# Fitting a nanobody to a Cas6 domain

How does a binder cover a surface where greasy and charged side chains lie side by side? Burying isoleucine or valine is usually favorable, but shutting water away from a neighboring lysine or glutamate is costly unless a polar partner takes its place. That is the problem at this site on the CRISPR-associated protein Cas6 C-terminal domain-containing protein from Clostridioides difficile.

Target sequence: MSRIKVSLVKESDIDSEEVVFNTLSPICIKDDIGKFLDIDSDNYVGELNYITDMVLKNYRGYGLKKELKFENISLKKIVVKEPMREFKQITNREYQFVNSYRGKFILRGDSEDLNDIYRLGIGFKRGQGFGNIEAVSGR

Starting nanobody: QVQLQESGGGLVQAGGSLRLSCAASGSITSDYEMTWYRQAPGKQREWVATMNDGGNKYYASSVEGRFTLSRDNAKNTVYLQMNSLKPEDTAVYYCNLENAGRNYWGQGTQVTVSS

Predicted starting complex, target first:
């Protein structure tokens, strides 16, 4: 199979400690009390590291090799209205509002970690279509 | 419809300087985001620098301190001033413009840094 496109291989390997990602779907980060955080929250990067560490542990048996550094380039807030039965049972409401973000951001960290993050996606609700990302490669 | 034209590439000796330009023509709003990427033969395309829609500037670690973004709003042009050039800066440099959810690409300009 031919991969003629510049950045596309069957399985692109990231070999860098600094990667610009673009969201293919919104990303969301949740704290320990269930709040979907605004990106300027003091604990946003801490909770990003927490969920990423857990995702990697589940995927490969060990978590982050070093702490991720996160830098917002052009993320814009999108509030997603999501139906949920569990939220309705607790609050008598049919859905919740998910603070989430789309756009470009930088992650800095261990290259093995960044490569696996690229494949797995980032943040919460990945099984519900959130957190899909691509490495910015253009064309 | 928006068109991008890159210019300013060329051959320069190590330690030299070049200024790349990315000029946008067509209907765009002032809140555009413009990004420079580069690609050397046989390598993946690499992010170089971004000026976001608010005018904030971000640089890859490999170029920070040597490259500087600037913008001329009257000409809808973003510049990349490249100083202290190294042979590893040799690449085709591409600009990307994002405006109102749409992405536009230039065709690239070659930068060659000889040792």
């Amino acid at each position: 199979m031919s991969r003629i496109k510049v950045s596309l291989v069957k399985e692109s390997d990231i070999d860098s400690e600094e990667v610009v990602f673009n969201t293919l779907s919104p990303i969301c980060i949740k704290d320990d009390i269930g709040k979907f955080l605004d990106i300027d929250s003091d604990n946003y990067v801490g909770e990003l590291n927490y969920i990423t560490d857990m995702v990697l542990k589940n995927y490969r048996g060990y978590g982050l090799k070093k702490e991720l550094k996160f830098e917002n380039i052009s993320l814009k807030k999108i509030v997603v209205k999501e139906p949920m039965r569990e939220f309705k049972q607790i609050t008598n409401r049919e859905y919740q509002f998910v603070n989430s973000y789309r756009g470009k951001f930088i992650l800095r960290g261990d290259s093995e970690d960044l490569n696996d993050i690229y494949r797995l996606g980032i943040g919460f609700k990945r099984g519900q279509g959130f957190g899909n990302i691509e490495a910015v490669s253009g064309r | 419809q928006v068109q991008l034209q890159e210019s300013g590439g060329g051959l320069v000796q190590a330690g030299g300087s070049l200024r790349l330009s990315c000029a946008a023509s067509g209907s765009i709003t002032s809140d555009y985001e413009m990004t420079w990427y580069r690609q050397a033969p046989g390598k993946q395309r690499e992010w170089v620098a971004t000026m976001n829609d608010g005018g904030n500037k971000y640089y890859a670690s490999s170029v920070e301190g040597r490259f500087t973004l600037s913008r001329d709003n009257a000409k809808n042009t973003v510049y990349l001033q490249m100083n202290s050039l190294k042979p590893e800066d040799t690449a085709v440099y591409y600009c990307n413009l994002e405006n109102a959810g749409r992405n536009y690409w230039g065709q690239g300009t070659q930068v060659t840094v000889s040792s």

Every structure and binding outcome here is a computational prediction, not a measurement. Numbering is sequential along each chain rather than by an antibody scheme. Each candidate adds substitutions to the incumbent, the best nanobody so far, and is compared with it.

## CDR2 and the target's Ile73 loop

What happens to predicted affinity when p.Asn52Tyr/p.Asp53Gln is introduced? It falls sharply. In the incumbent, Asn52 hydrogen-bonds to the backbone of target Ile73, and Asp53 forms a salt bridge with target Lys76. The candidate cannot be placed reliably. Added bulk, lost charge or both could be responsible.

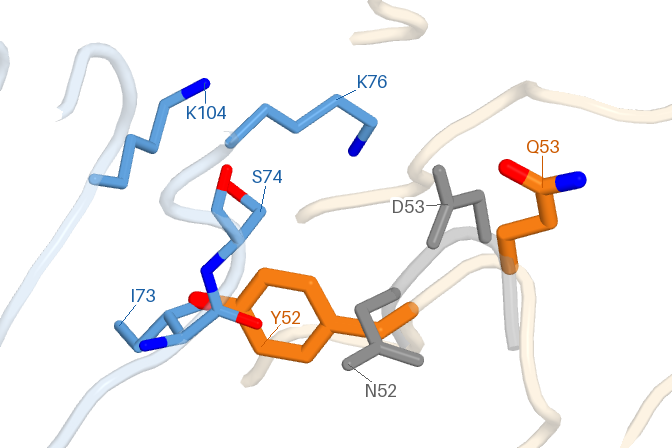
p.Asn52Tyr/p.Asp53Gln laid onto the earlier pose, with old side chains gray, new ones orange, and target Ile73, Ser74, Lys76 and Lys104 blue. Here and below, any dashes link polar atoms that lie close in one sampled model; only those that persist from model to model count as bonds in the text.

Would skipping p.Thr50Gln/p.Tyr59Phe mean missing a better binder? No, predicted binding declines steeply. Binder Thr50 rests against target Ile73, while binder Tyr59 only grazes target Glu18 and Arg108. No dependable pose emerges. A long, polar glutamine may fit poorly beside the isoleucine, though the substitutions cannot be separated.

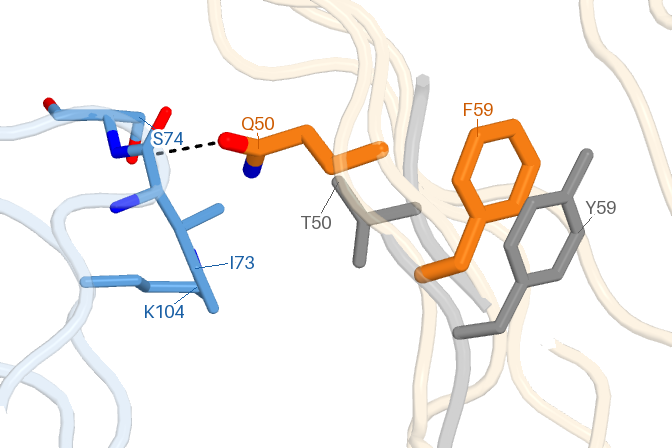
p.Thr50Gln/p.Tyr59Phe with target Ile73, Ser74 and Lys104.

What does p.Tyr58Gln/p.Tyr59Gly do to modelled affinity? It lowers it greatly. Binder Tyr58 lies against target Glu71 and Ile73 and hydrogen-bonds to the backbone of target Asn72. With both aromatic rings gone, the docking is uncertain, plausibly for want of packing surface. The starting nanobody remains the incumbent.

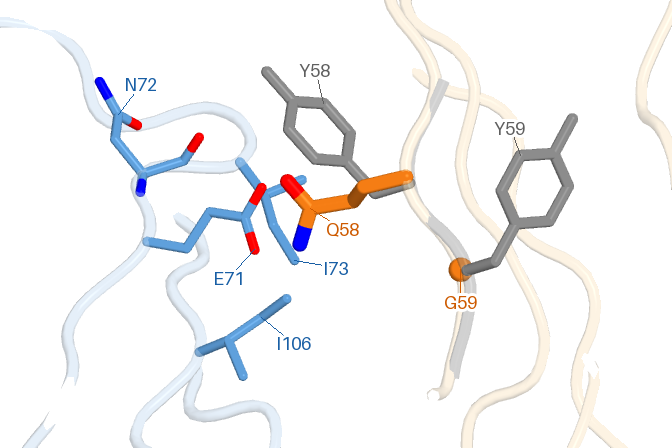
p.Tyr58Gln/p.Tyr59Gly laid onto the earlier pose, with target Glu71, Asn72, Ile73 and Ile106.

## The surface from target Glu71 to Lys104

Does p.Glu33Val push predicted affinity up or down? Up, and this candidate becomes the incumbent. In CDR1, Glu33 hydrogen-bonds to target Ser74 and pairs with target Lys104. Valine merely brushes those residues and target Ile73, while binder Glu98, already paired with the lysine, now packs against it too. Perhaps a second carboxylate there costs more to bury than its bonds repay.

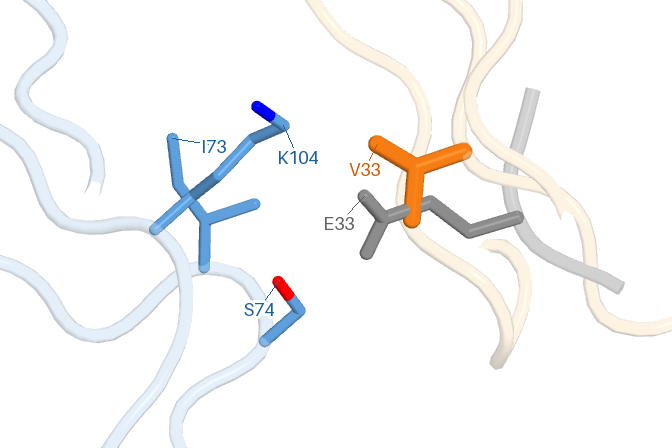
p.Glu33Val with target Ile73, Ser74 and Lys104.

Is p.Tyr58Trp/p.Ala100Gly a help, a hindrance or neither? A help, as modelled, and both substitutions carry forward. Binder Trp58 gives up tyrosine's backbone bond to target Asn72 but keeps its packing on target Ile73 and Ile106, and both touches and hydrogen-bonds to target Glu71. Binder Val33 settles against target Ile73 as Asn52 stops packing there, and binder Asp31 replaces Asp53 as the partner of target Lys76.

The broader ring is an appealing explanation. Position 100 in CDR3 has no lasting contact either way, but glycine could still affect the loop's shape.

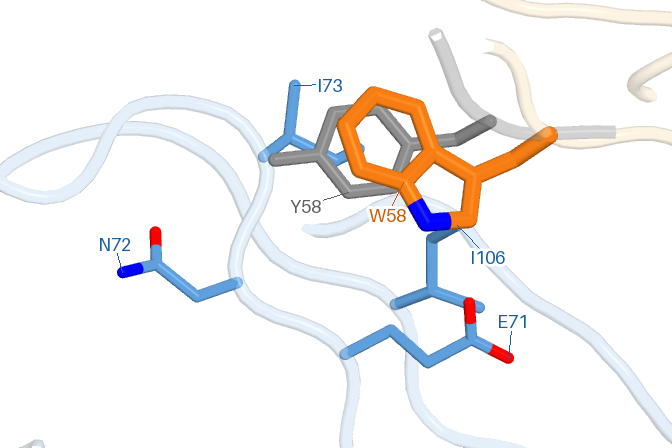
p.Tyr58Trp with target Glu71, Asn72, Ile73 and Ile106.

## CDR3 and its surroundings

How does predicted affinity respond to p.Thr29Ser/p.Glu98Asp? It rises, and the pair joins the incumbent. Binder Asp98 keeps glutamate's packing and salt bridge with target Lys104. Binder Asn103 gains a hydrogen bond to that lysine, and framework Tyr37 meets target Ser137. The shorter acid may allow a closer fit, although a contribution from CDR1 position 29, which has no persistent contact, cannot be excluded.

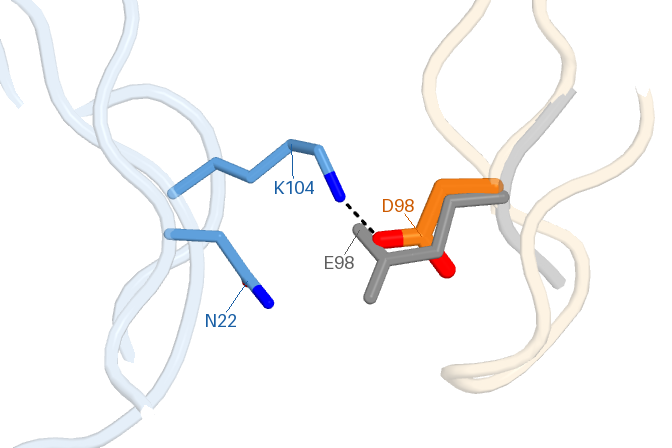
p.Glu98Asp with target Asn22 and Lys104.

Would leaving out p.Asn99Asp sacrifice a better binder? No, it is predicted to bind about the same, so the incumbent stays. Neither side chain at this CDR3 position engages the target consistently. Binder Asn103 loses its bond to target Lys104, apparently at little cost.

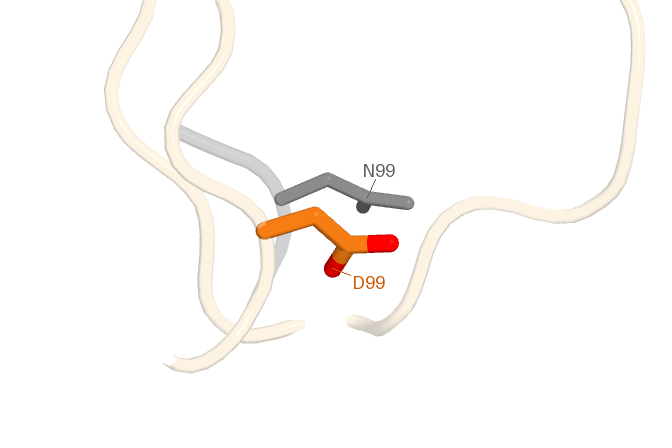
p.Asn99Asp, with no target residue close enough to draw.

## The CDR2 face and neighboring loops

What does p.Thr50Arg/p.Asn52Phe do to computed affinity? It lowers it drastically. Both original residues sit against target Ile73, threonine by packing and asparagine through a backbone hydrogen bond. The candidate finds no convincing pose, suggesting that this spot cannot hold one or both of the larger side chains.

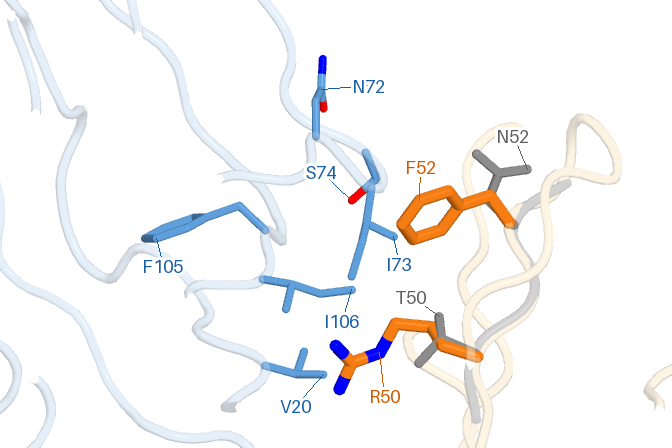
p.Thr50Arg/p.Asn52Phe laid onto the earlier pose, with target Val20, Asn72, Ile73, Ser74, Phe105 and Ile106.

Which way does p.Trp58Tyr/p.Asn103Tyr move predicted affinity? Down. Binder Tyr58 regains the backbone bond to target Asn72 but loses tryptophan's contact with target Glu71. Binder Tyr103 keeps asparagine's hydrogen bond to target Lys104, adds others to target Asn22 and Glu134, and leans on target Val136. Extra hydrogen bonds evidently do not guarantee a gain, and either substitution could be the costly one.

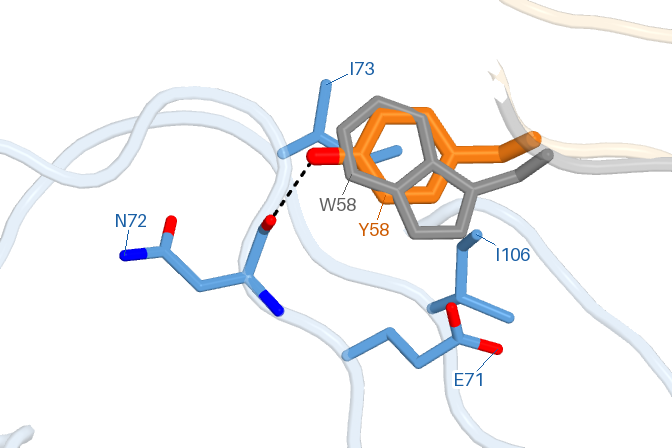
p.Trp58Tyr with target Glu71, Asn72, Ile73 and Ile106.

Does p.Met34Thr help or hinder binding? It is predicted to hinder it badly. Neither residue at this CDR1 position holds a target contact. Binder Val33 loses its packing on target Lys104, while binder Asn52 and Trp58 gain packing on target Ile73 and Asn72, respectively. These shifts hardly explain so large a loss. Position 34 usually points into a nanobody's core, so threonine may leave the loop poorly supported.

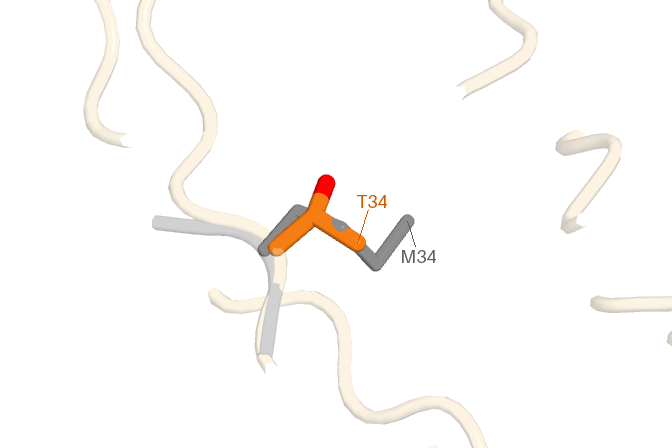
p.Met34Thr with the old binder laid onto the new pose and no target residue near enough to draw.

What happens to modelled affinity with p.Tyr59Gly/p.Asn103Tyr? It falls. Binder position 59 now bonds to target Arg108 through its backbone, which glycine preserves. Binder Tyr103 retains the bond to target Lys104, packs against it and also bonds to target Asn22. The contacts do not account for the decline, though glycine may make CDR2 too flexible.

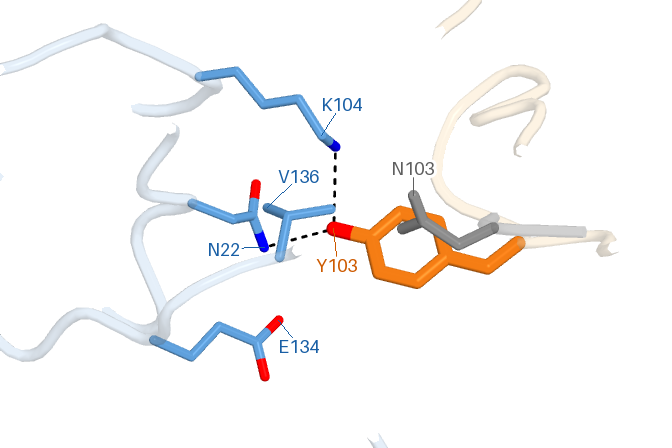
p.Asn103Tyr with target Asn22, Lys104, Glu134 and Val136.

Would passing over p.Asp31Asn/p.Asn52Asp mean overlooking a better binder? No, predicted binding weakens. Binder position 31 only skims target Lys76, with or without its charge. Binder Asp52 loses the backbone bond to target Ile73. Asparagine can donate a hydrogen bond and aspartate normally cannot, which may explain the loss.

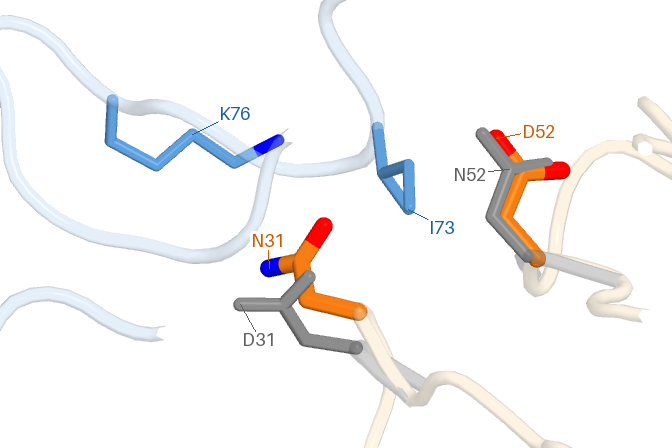
p.Asp31Asn/p.Asn52Asp with target Ile73 and Lys76, the old binder laid onto the new pose.

What does p.Asn52Leu/p.Tyr59Leu do to expected affinity? It lowers it severely. Binder Leu52 packs against target Ile73 but cannot make asparagine's hydrogen bond. Binder Leu59 loses the backbone bond to target Arg108, barely reaching that residue and target Glu18. Greasy contact seems a poor trade for these polar anchors.

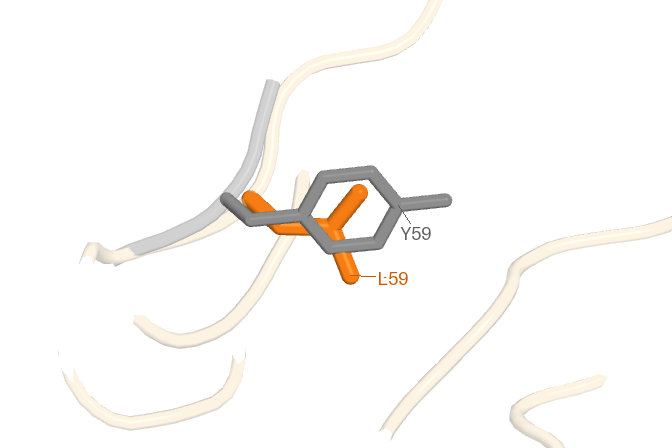
p.Tyr59Leu, with no target residue close enough to draw.

## Target Lys104 and the flanking CDR2 contacts

Does p.Tyr59Lys/p.Asp98Glu send predicted affinity up or down? Down. Binder Lys59 keeps the backbone bond to target Arg108, though it brings like charges near each other. Binder Glu98 still packs on target Lys104, but the salt bridge, which glutamate did make in earlier designs, is absent, as is the bond from binder Asn103. Either substitution could be responsible.

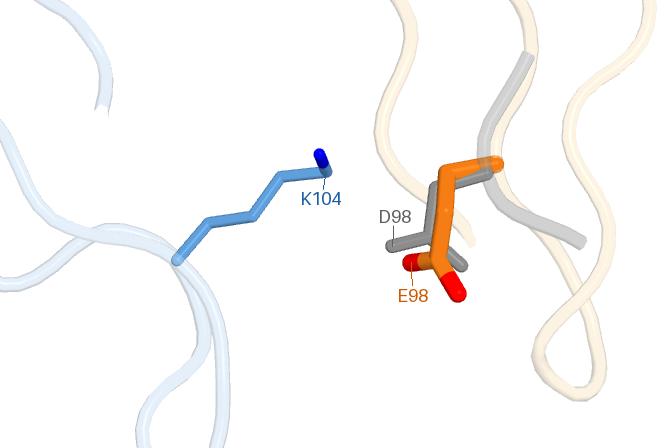
p.Asp98Glu with target Lys104.

Is p.Val33Leu/p.Asn52Arg a help or a hindrance? A major hindrance, the prediction says. Binder Leu33 adds target Ser74 to valine's contacts with target Ile73 and Lys104, and binder Arg52 keeps the backbone bond to target Ile73. However, binder Thr50, Trp58 and Asp98 lose their packing on target Ile73, Glu71 and Lys104, respectively. The extra bulk may prop the surfaces apart.

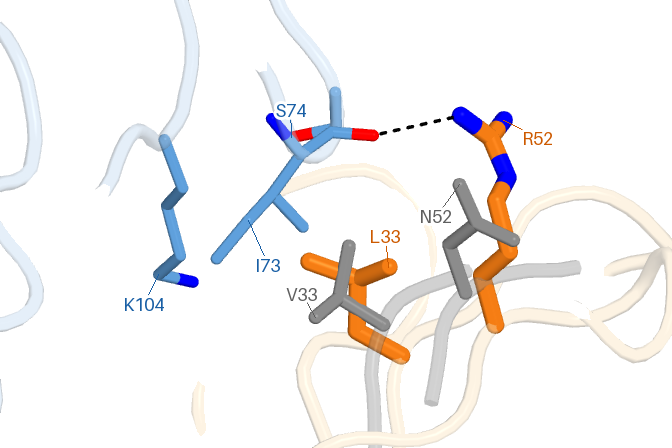
p.Val33Leu/p.Asn52Arg with target Ile73, Ser74 and Lys104.

What becomes of predicted affinity with p.Asp98Ile? It plunges. Binder Asp98 packs against target Lys104 and balances its charge, which isoleucine cannot do, and the candidate has no reliable pose. Because the substitution is made alone, it argues strongly for an acid here.

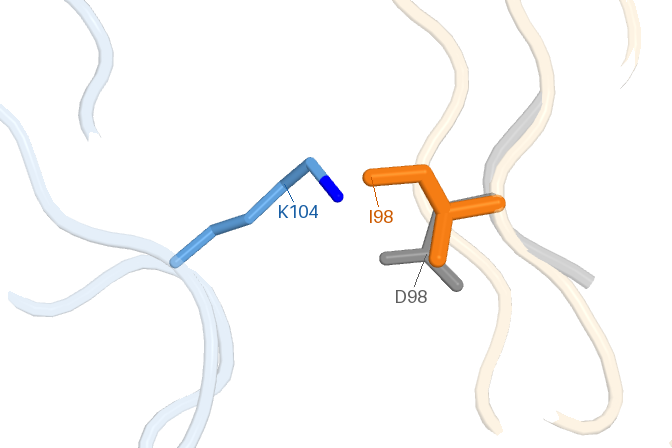
p.Asp98Ile laid onto the earlier pose, with target Lys104.

## What this target wants from a binder

The best design carries p.Thr29Ser/p.Glu33Val/p.Tyr58Trp/p.Glu98Asp/p.Ala100Gly. It is predicted to bind far better than the starting nanobody, with a confidently modelled interface.

Its sequence: QVQLQESGGGLVQAGGSLRLSCAASGSISSDYVMTWYRQAPGKQREWVATMNDGGNKWYASSVEGRFTLSRDNAKNTVYLQMNSLKPEDTAVYYCNLDNGGRNYWGQGTQVTVSS

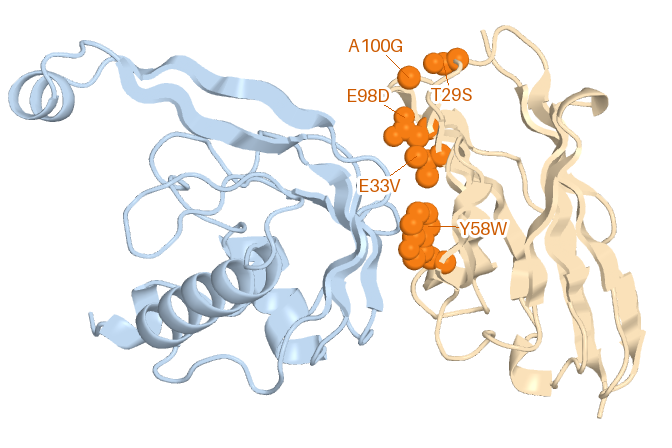
The whole complex, with the target pale blue, the binder pale orange and side chains that differ from the start as orange spheres.

The predictions favor surrounding target Ile73 with compact Val33 and Thr50, a small hydrogen-bonding Asn52, and a broad Trp58 that also covers target Glu71 and Ile106. For target Lys104 they favor an acid at binder position 98, probably aspartate, with Asn103 alongside. Several of these preferences rest on paired substitutions and remain tentative.

Further along, binder Tyr59 holds target Arg108 through its backbone. In the framework, Trp47 covers target Glu18, Val20, Ile106 and Arg108, Ser61 bonds to target Glu18, and Tyr37, Arg45 and Trp105 enclose target Val136 and Ser137. These framework residues are never varied, so their individual worth is unknown.

The predictions discourage bulk at binder positions 50 and 52, glutamate at 33, a hydrophobic replacement for the acid at 98, and threonine in place of Met34. They give no reason to replace Tyr59 or to enlarge Asn103 for the sake of extra hydrogen bonds.